Mutations in a nanobody directed at an EthD domain-containing protein

The target was an EthD domain-containing protein from Actinomycetes.

Target sequence: MSYQISVCYGTPDDPAAFDEYYRTTHVPLAAKVPGLAGLSWGKCRSLDGSEPQFYAVAQLRFATEADLQQALASPEMKAAGKDVRNFATGGASMFVQQLESPLS

Starting nanobody, numbered sequentially along the chain: QVQLQESGGGLVQAGGSLRLSCAASGHTSHTETMGWFRQAPGKEREFVGAIRWSSGSTSYADSVKDRFTISRDNAKNTVYLEMNNLKPEDTAVYYCAATDSFYAAYYLAKQYDYWGQGTQVTVSS

Folding the sequences together gives this model.
Amino acid sequence: MSYQISVCYGTPDDPAAFDEYYRTTHVPLAAKVPGLAGLSWGKCRSLDGSEPQFYAVAQLRFATEADLQQALASPEMKAAGKDVRNFATGGASMFVQQLESPLS
Amino acid sequence: QVQLQESGGGLVQAGGSLRLSCAASGHTSHTETMGWFRQAPGKEREFVGAIRWSSGSTSYADSVKDRFTISRDNAKNTVYLEMNNLKPEDTAVYYCAATDSFYAAYYLAKQYDYWGQGTQVTVSS
Repeated sequence: MSYQISVCYGTPDDPAAFDEYYRTTHVPLAAKVPGLAGLSWGKCRSLDGSEPQFYAVAQLRFATEADLQQALASPEMKAAGKDVRNFATGGASMFVQQLESPLS
Repeated sequence: QVQLQESGGGLVQAGGSLRLSCAASGHTSHTETMGWFRQAPGKEREFVGAIRWSSGSTSYADSVKDRFTISRDNAKNTVYLEMNNLKPEDTAVYYCAATDSFYAAYYLAKQYDYWGQGTQVTVSS
């Protein structure tokens, strides 16, 4: 069993500025979060060509619930979360999952 | 530099209602989540509920869900906690808190940077 925090970003006012800032500034801050088993992100595209519900989604993965809880309480997570206002002009939402992995 | 001031606490009989206010001042553009916590004598501070300033989305601890309501007044930079059907176990000092972190687990007190001084709520049986 593993755990994941997902962060979904709405369409920003300036997508090029979002992309540059996220890659060069935000990702390094998020990477400092303790206990990460993985960190990924990508811009979204709808299967039917319409505007996607979210502009981009990021995943922070943890091997155990204890690692997730320590990360959520960490100063590094707080600092990364404070940085969101610097780029996420279209808003952000965040949720947690316990992952089921039927194929592995 | 956000200052928070709670008001509206007092003594009320079980089954009664109170409304608490939390007025924010200073750099209020740096607040994303406003939370309410409470601490009864001899107990740890516990989460009551929170509101995301930008969206108005609210969340509550299970023990107060359906009895407490959080709302905001953007013009006054004020958040309210409306407490209904109060019980003796709701007796505590109630604290308002704020953070500008989007990743904060809003139910964790350590994620909040700014705190008010607290207001006493006493529910008599």

All structures and binding outcomes described here were predicted by computation, and none was measured in an experiment.

The first candidate changed the nanobody's Tyr103 to Ile and Leu108 to Asn, both in the CDR3 loop, and predicted binding was weaker than for the starting design. Tyr103 had nestled among the target's Val7, His26, Met77, Ala80, Gly81, Val84 and Met94 while hydrogen bonding to Tyr9 and His26. Leu108 had rested on target Ala73. The candidate could not be placed reliably, but isoleucine lacks both the ring and the hydroxyl that suit such a pocket.

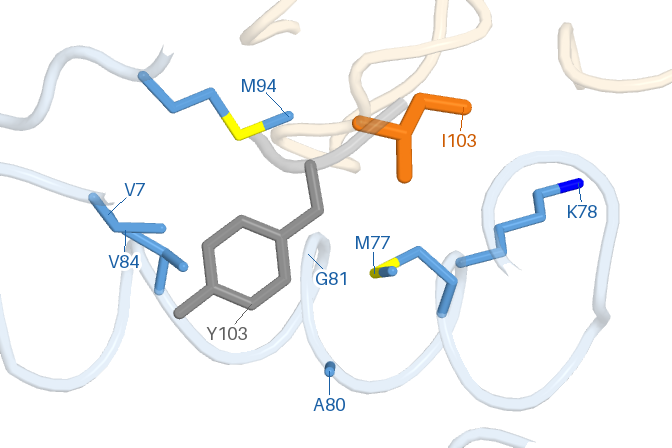
Tyr103 to Ile, with the old side chain gray, the new one orange, and target residues including Val7, Met77 and Val84 blue. Throughout, dashed lines are the polar contacts of just the one model drawn; only those that persist from model to model count as bonds in the text.

Mutating Asp100 to Asn and Ser101 to Gly in the starting design brought a large predicted loss. Asp100 had formed salt bridges with the target's Lys82 and Arg85, and Ser101 had hydrogen bonded to the target backbone at Lys78 and Lys82. The mutations removed a charge and a hydroxyl together, and with no dependable model of the complex, their effects could not be separated.

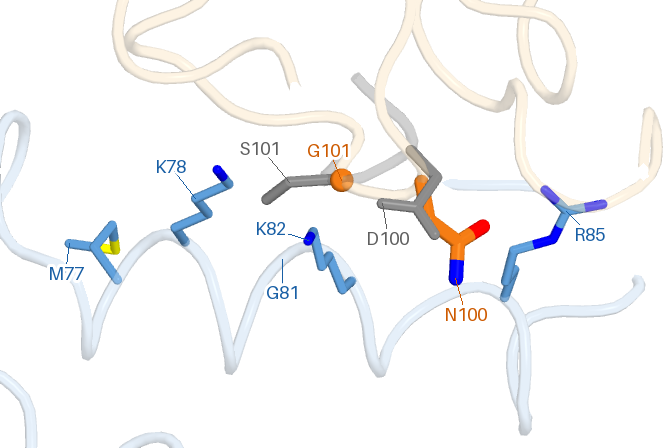
Ser101 to Gly and Asp100 to Asn beside target Lys78, Gly81, Lys82 and Arg85.

With Asp100 to Leu and Lys110 to Glu, predicted affinity increased. Leu100 gave up the salt bridges and only grazed the target, while Glu110 kept a backbone hydrogen bond to target Lys78. The nanobody's Phe102 gained contact with target Met94 and its Gln111 bonded to the backbone of target Ser74, though Ser101 no longer leaned on target Lys82. Reversing the charge at position 110 may have suited this lysine-bearing helix. The candidate became the best design so far.

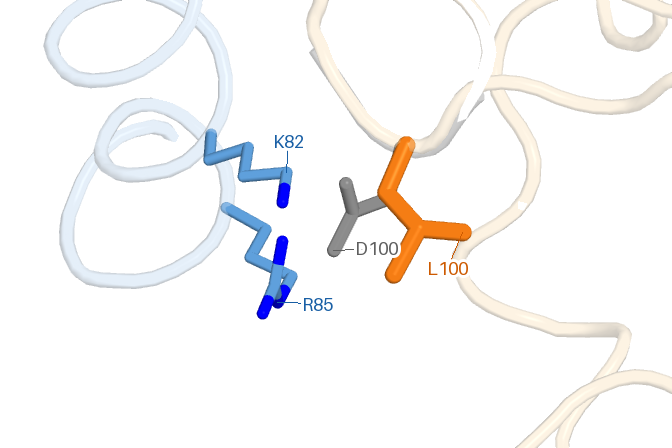
Asp100 to Leu next to target Lys82 and Arg85.

Returning Leu100 to Asp while changing Tyr103 to Thr made the modelled interaction weaker than in that new design. No trustworthy bound arrangement emerged. Aspartate had been accommodated in the starting design, so the likelier cause of that uncertainty was threonine, which has a hydroxyl but is probably too short to fill the pocket or reach target Tyr9 and His26.

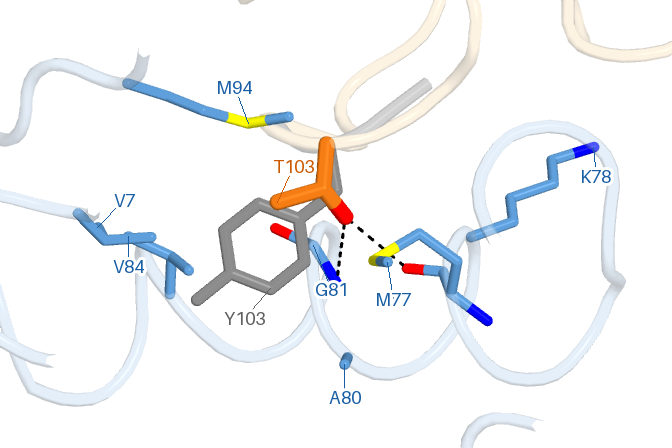
Tyr103 to Thr among target Val7, Met77, Val84 and Met94.

Predicted binding was far weaker after the mutations Tyr103 to Lys and Asp113 to Met. The former put a charge where a ring had occupied a largely nonpolar pocket, and the latter removed the carboxylate that had paired with target Lys78 and Lys82. Either could have been costly, and the candidate's position on the target remained uncertain.

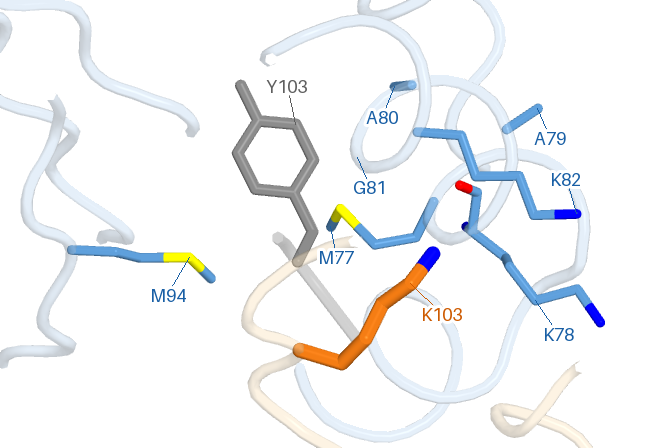
Tyr103 to Lys, laid onto the earlier design's pose, with target Met77, Ala80, Gly81 and Met94.

The pair Phe102 to Leu and Leu108 to Ile had a negative predicted effect. Leu102 preserved the backbone hydrogen bond with target Gly81 and still touched Val84 and Ala92, but it fell short of Ser93 and Met94, which the ring had reached. Ile108 met both Leu72 and Ala73 of the target, while the nanobody's Gln111 gained contact with Leu72 and lost its bond to the Ala73 backbone. That missing bond or the smaller surface at position 102 may have accounted for the loss.

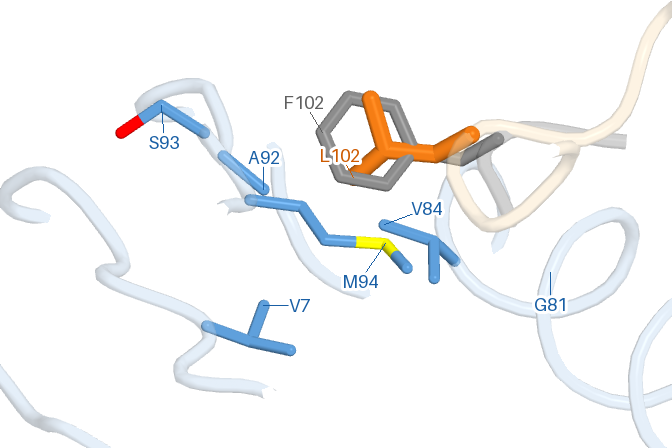
Phe102 to Leu against target Gly81, Val84, Ala92, Ser93 and Met94.

Changing Leu100 to Tyr and Ser101 to Thr decreased predicted affinity sharply. Leu100 had made only glancing contact, whereas Ser101 had lain against target Lys78 and Gly81, bonded to the Lys78 backbone. So close to a helix there may have been no room for threonine's extra methyl group, although without a reliable structure the bulky tyrosine could not be ruled out.

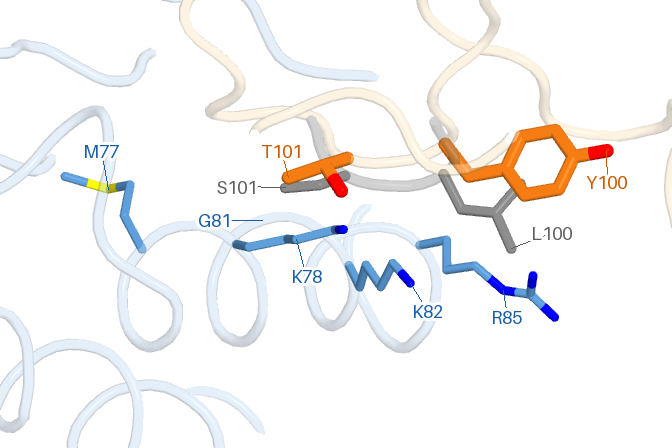
Ser101 to Thr and Leu100 to Tyr alongside target Lys78, Gly81, Lys82 and Arg85.

Thr33 to Gly in CDR1, together with Ala109 to Gln in CDR3, produced a large predicted gain. Neither position touched the target consistently before or after, and the nanobody's Phe102 actually lost its contact with target Met94. The contacts therefore did not explain the result, though an effect on loop shape was possible. Both mutations were carried forward in the best design so far.

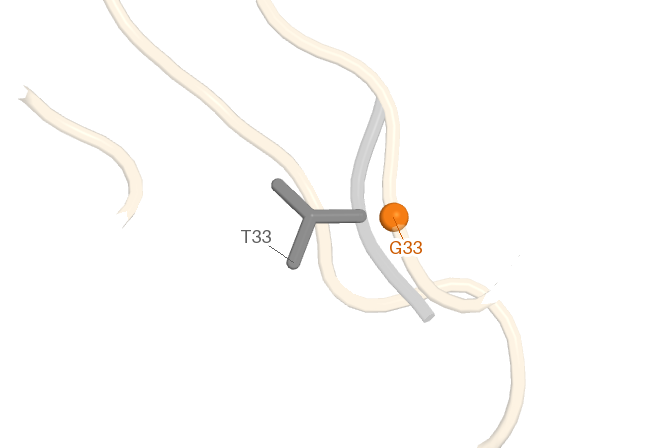
Thr33 to Gly, with no target residue near enough to be drawn.

The modelled interaction became weaker with Phe102 to Tyr and Tyr107 to Gly. Tyr102 held on to target Gly81, Val84 and Ala92 but not Ser93, and Gly107 lost the light touch that tyrosine had made on target Gln69 and Leu72. These differences were small, so replacing a large ring with flexible glycine may also have loosened the loop.

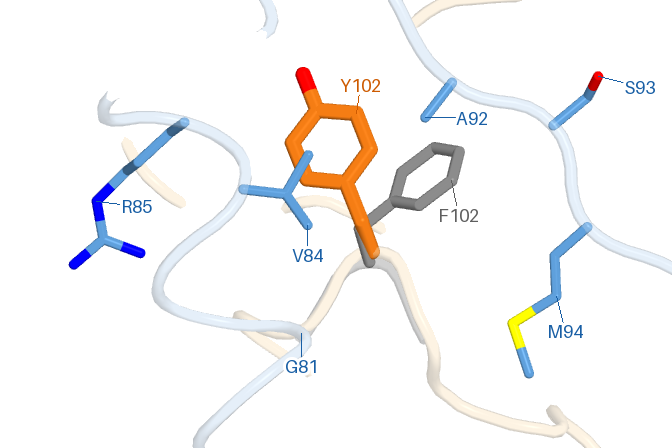
Phe102 to Tyr near target Gly81, Val84, Ala92 and Ser93.

For Ala104 to Phe and Glu110 to Asp, the predicted effect was strongly negative. Ala104 had made no lasting contact, and Glu110 had bonded to target Lys78 through its backbone, which aspartate could in principle also do. The complex could not be modelled with confidence. One plausible reading was that a new ring beside the nanobody's Tyr103 crowded the loop.

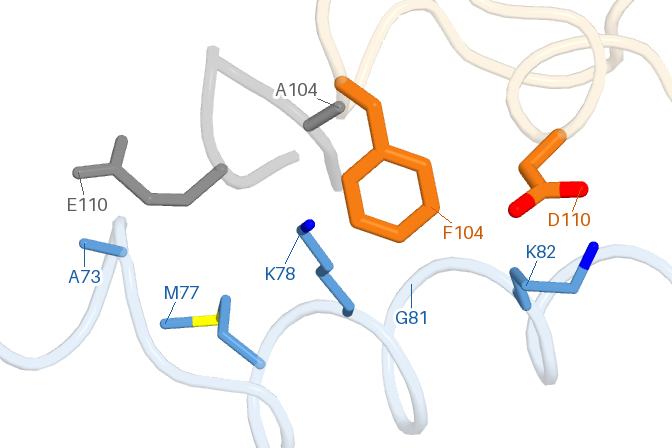
Ala104 to Phe and Glu110 to Asp with target Ala73, Met77, Lys78 and Lys82.

A candidate carrying Leu100 to Gln and Glu110 to Tyr showed much weaker predicted binding. In the best design so far, Leu100 lay against target Lys82 and bonded through its backbone to Arg85, but glutamine only brushed them. Tyr110 kept the backbone bond to target Lys78 without offering a negative charge. The nanobody's Gln111 also lost its bonds to the target backbone at Ala73 and Ser74 and its contact with Lys78, suggesting that the disturbance had spread along the loop.

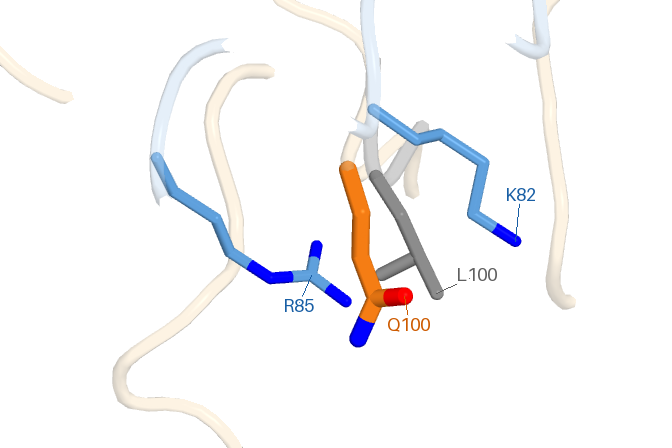
Leu100 to Gln beside target Lys82 and Arg85.

Leu100 to Asn combined with Tyr103 to Asp gave a large predicted loss, and no convincing placement was found. Aspartate could not supply the ring's broad contact with target Val7, Met77, Val84 and Met94, and burying a charge among such residues is usually expensive. Removing the leucine from beside target Lys82 may have added to the cost.

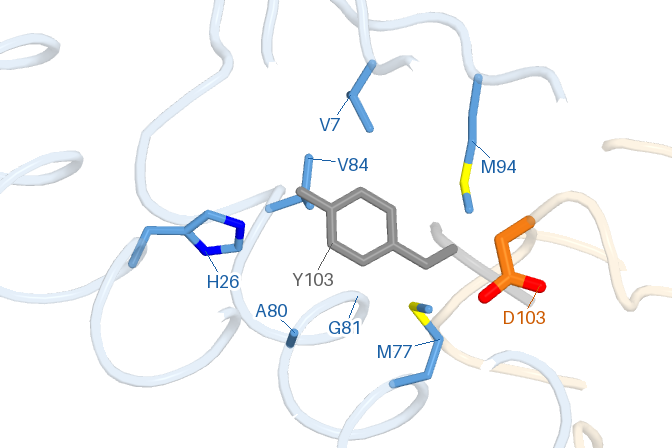
Tyr103 to Asp, overlaid on the earlier design's pose, among target Val7, His26, Met77, Val84 and Met94.

When Leu100 to Glu was paired with Tyr106 to Leu, the modelled interaction grew stronger. Glu100 still lay against target Lys82, though the backbone bond to Arg85 was gone, and position 106 had no persistent contact in either form. A negative charge near these basic target residues may have helped, but no new salt bridge appeared and neither mutation was tested alone. Both entered the best design so far.

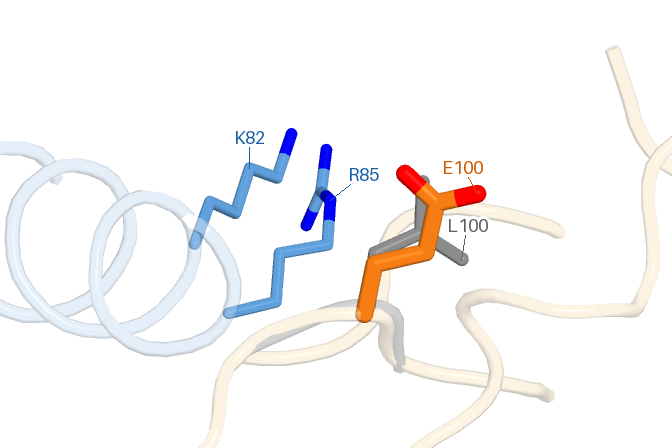
Leu100 to Glu near target Lys82 and Arg85.

From that design, Glu100 to Ala and Tyr112 to Ser lowered predicted affinity greatly and left the binding geometry unresolved. Alanine removed the charge and most of the side chain that had met target Lys82. Tyr112 had bonded to target Lys78 through its backbone, so any role for its ring was probably indirect, perhaps in supporting the loop.

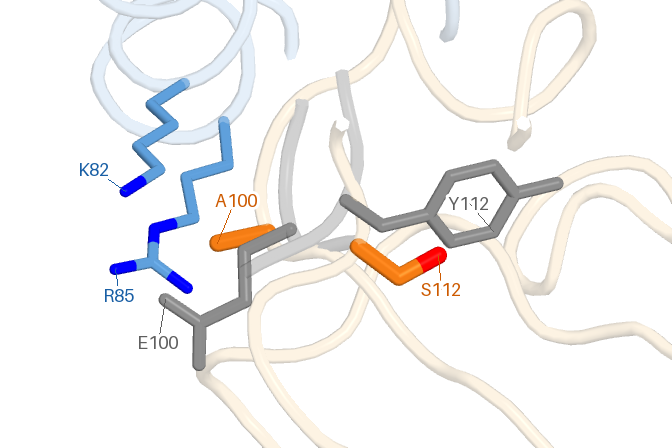
Glu100 to Ala and Tyr112 to Ser with target Lys82 and Arg85.

His30 to Tyr and Tyr107 to Met resulted in a predicted loss. His30, in CDR1, had both touched and hydrogen bonded to target Arg85, and tyrosine kept the contact without the bond. Met107 gave up the faint contact with target Gln69 and Leu72. The lost hydrogen bond was a reasonable explanation, although both candidates that replaced Tyr107 had fared worse.

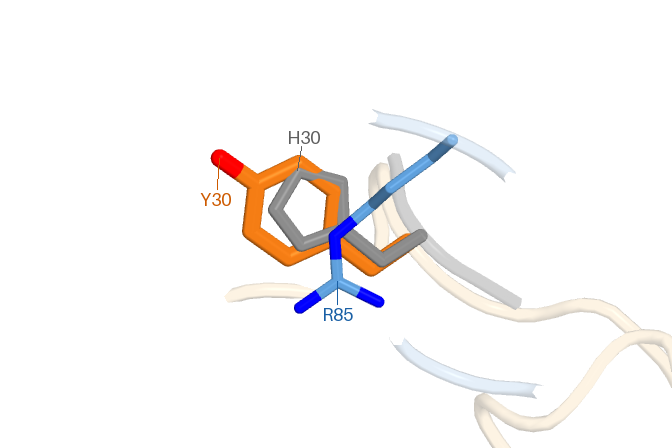
His30 to Tyr next to target Arg85.

Phe102 to Tyr, this time with Leu108 to Tyr, left predicted binding essentially unchanged, and neither mutation was kept. Tyr102 traded contact with target Ala92 for Arg85, while Tyr108 stayed on target Leu72 and Ala73 and added a hydrogen bond to Gln69. The nanobody's Ala105 and Asp113 also settled against target Leu72 and Lys82, respectively. The added contacts brought no net benefit, so either both tyrosines were tolerated or their effects cancelled.

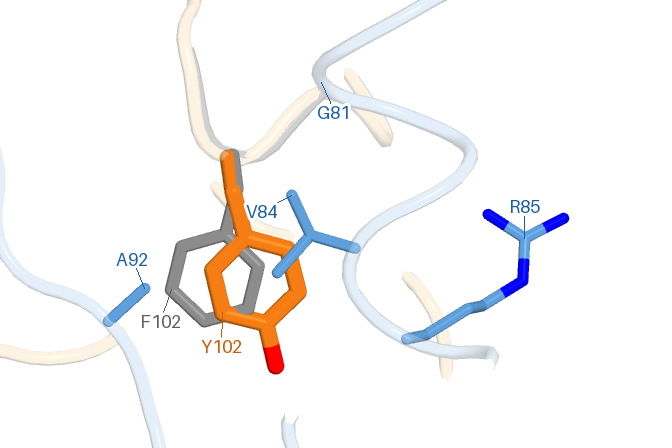
Phe102 to Tyr beside target Gly81, Val84, Arg85 and Ala92.

The best design overall differed from the start by Thr33 to Gly, Asp100 to Glu, Tyr106 to Leu, Ala109 to Gln and Lys110 to Glu. Its predicted binding was far stronger than that of the starting nanobody, and its interface was modelled with confidence.

Final sequence: QVQLQESGGGLVQAGGSLRLSCAASGHTSHTEGMGWFRQAPGKEREFVGAIRWSSGSTSYADSVKDRFTISRDNAKNTVYLEMNNLKPEDTAVYYCAATESFYAALYLQEQYDYWGQGTQVTVSS

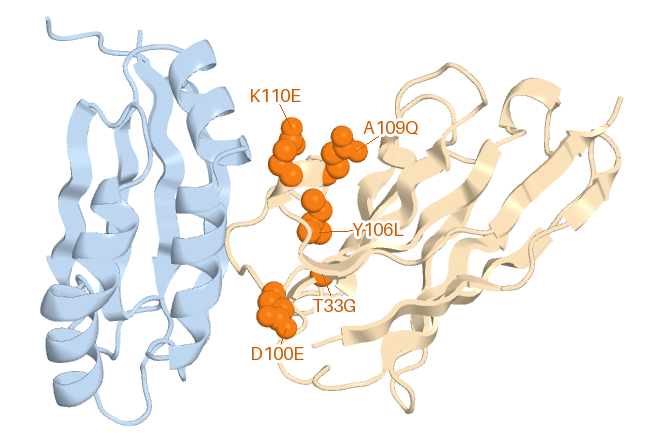
The whole final complex, with the target pale blue, the nanobody pale orange and the side chains that differ from the start as orange spheres.

Against this target, the predictions favored a CDR3 anchored by Tyr103, with its ring in the nonpolar pocket and hydrogen bonds to target Tyr9 and His26. Beside it they favored a small serine at 101 against the helix and an aromatic ring at 102 over target Val84. Leucine at 108, or possibly tyrosine, covered target Leu72 and Ala73, and Gln111 bonded to the neighbouring target backbone. The target's basic Lys78, Lys82 and Arg85 were met by the nanobody's Asp113, its His30 and its backbone at 110 and 112. Glutamates at 100 and 110 suited that region, although leucine also served at 100.

The predictions disfavored every candidate that replaced Tyr103 or Ser101, as well as those that put a ring at 104 or gave up His30, Tyr107, Glu110, Tyr112 or Asp113. Because mutations came in pairs, these preferences remained inferences, best supported for Tyr103. The largest predicted gain came with Gly33 and Gln109 together, so residues without direct target contact also deserved attention.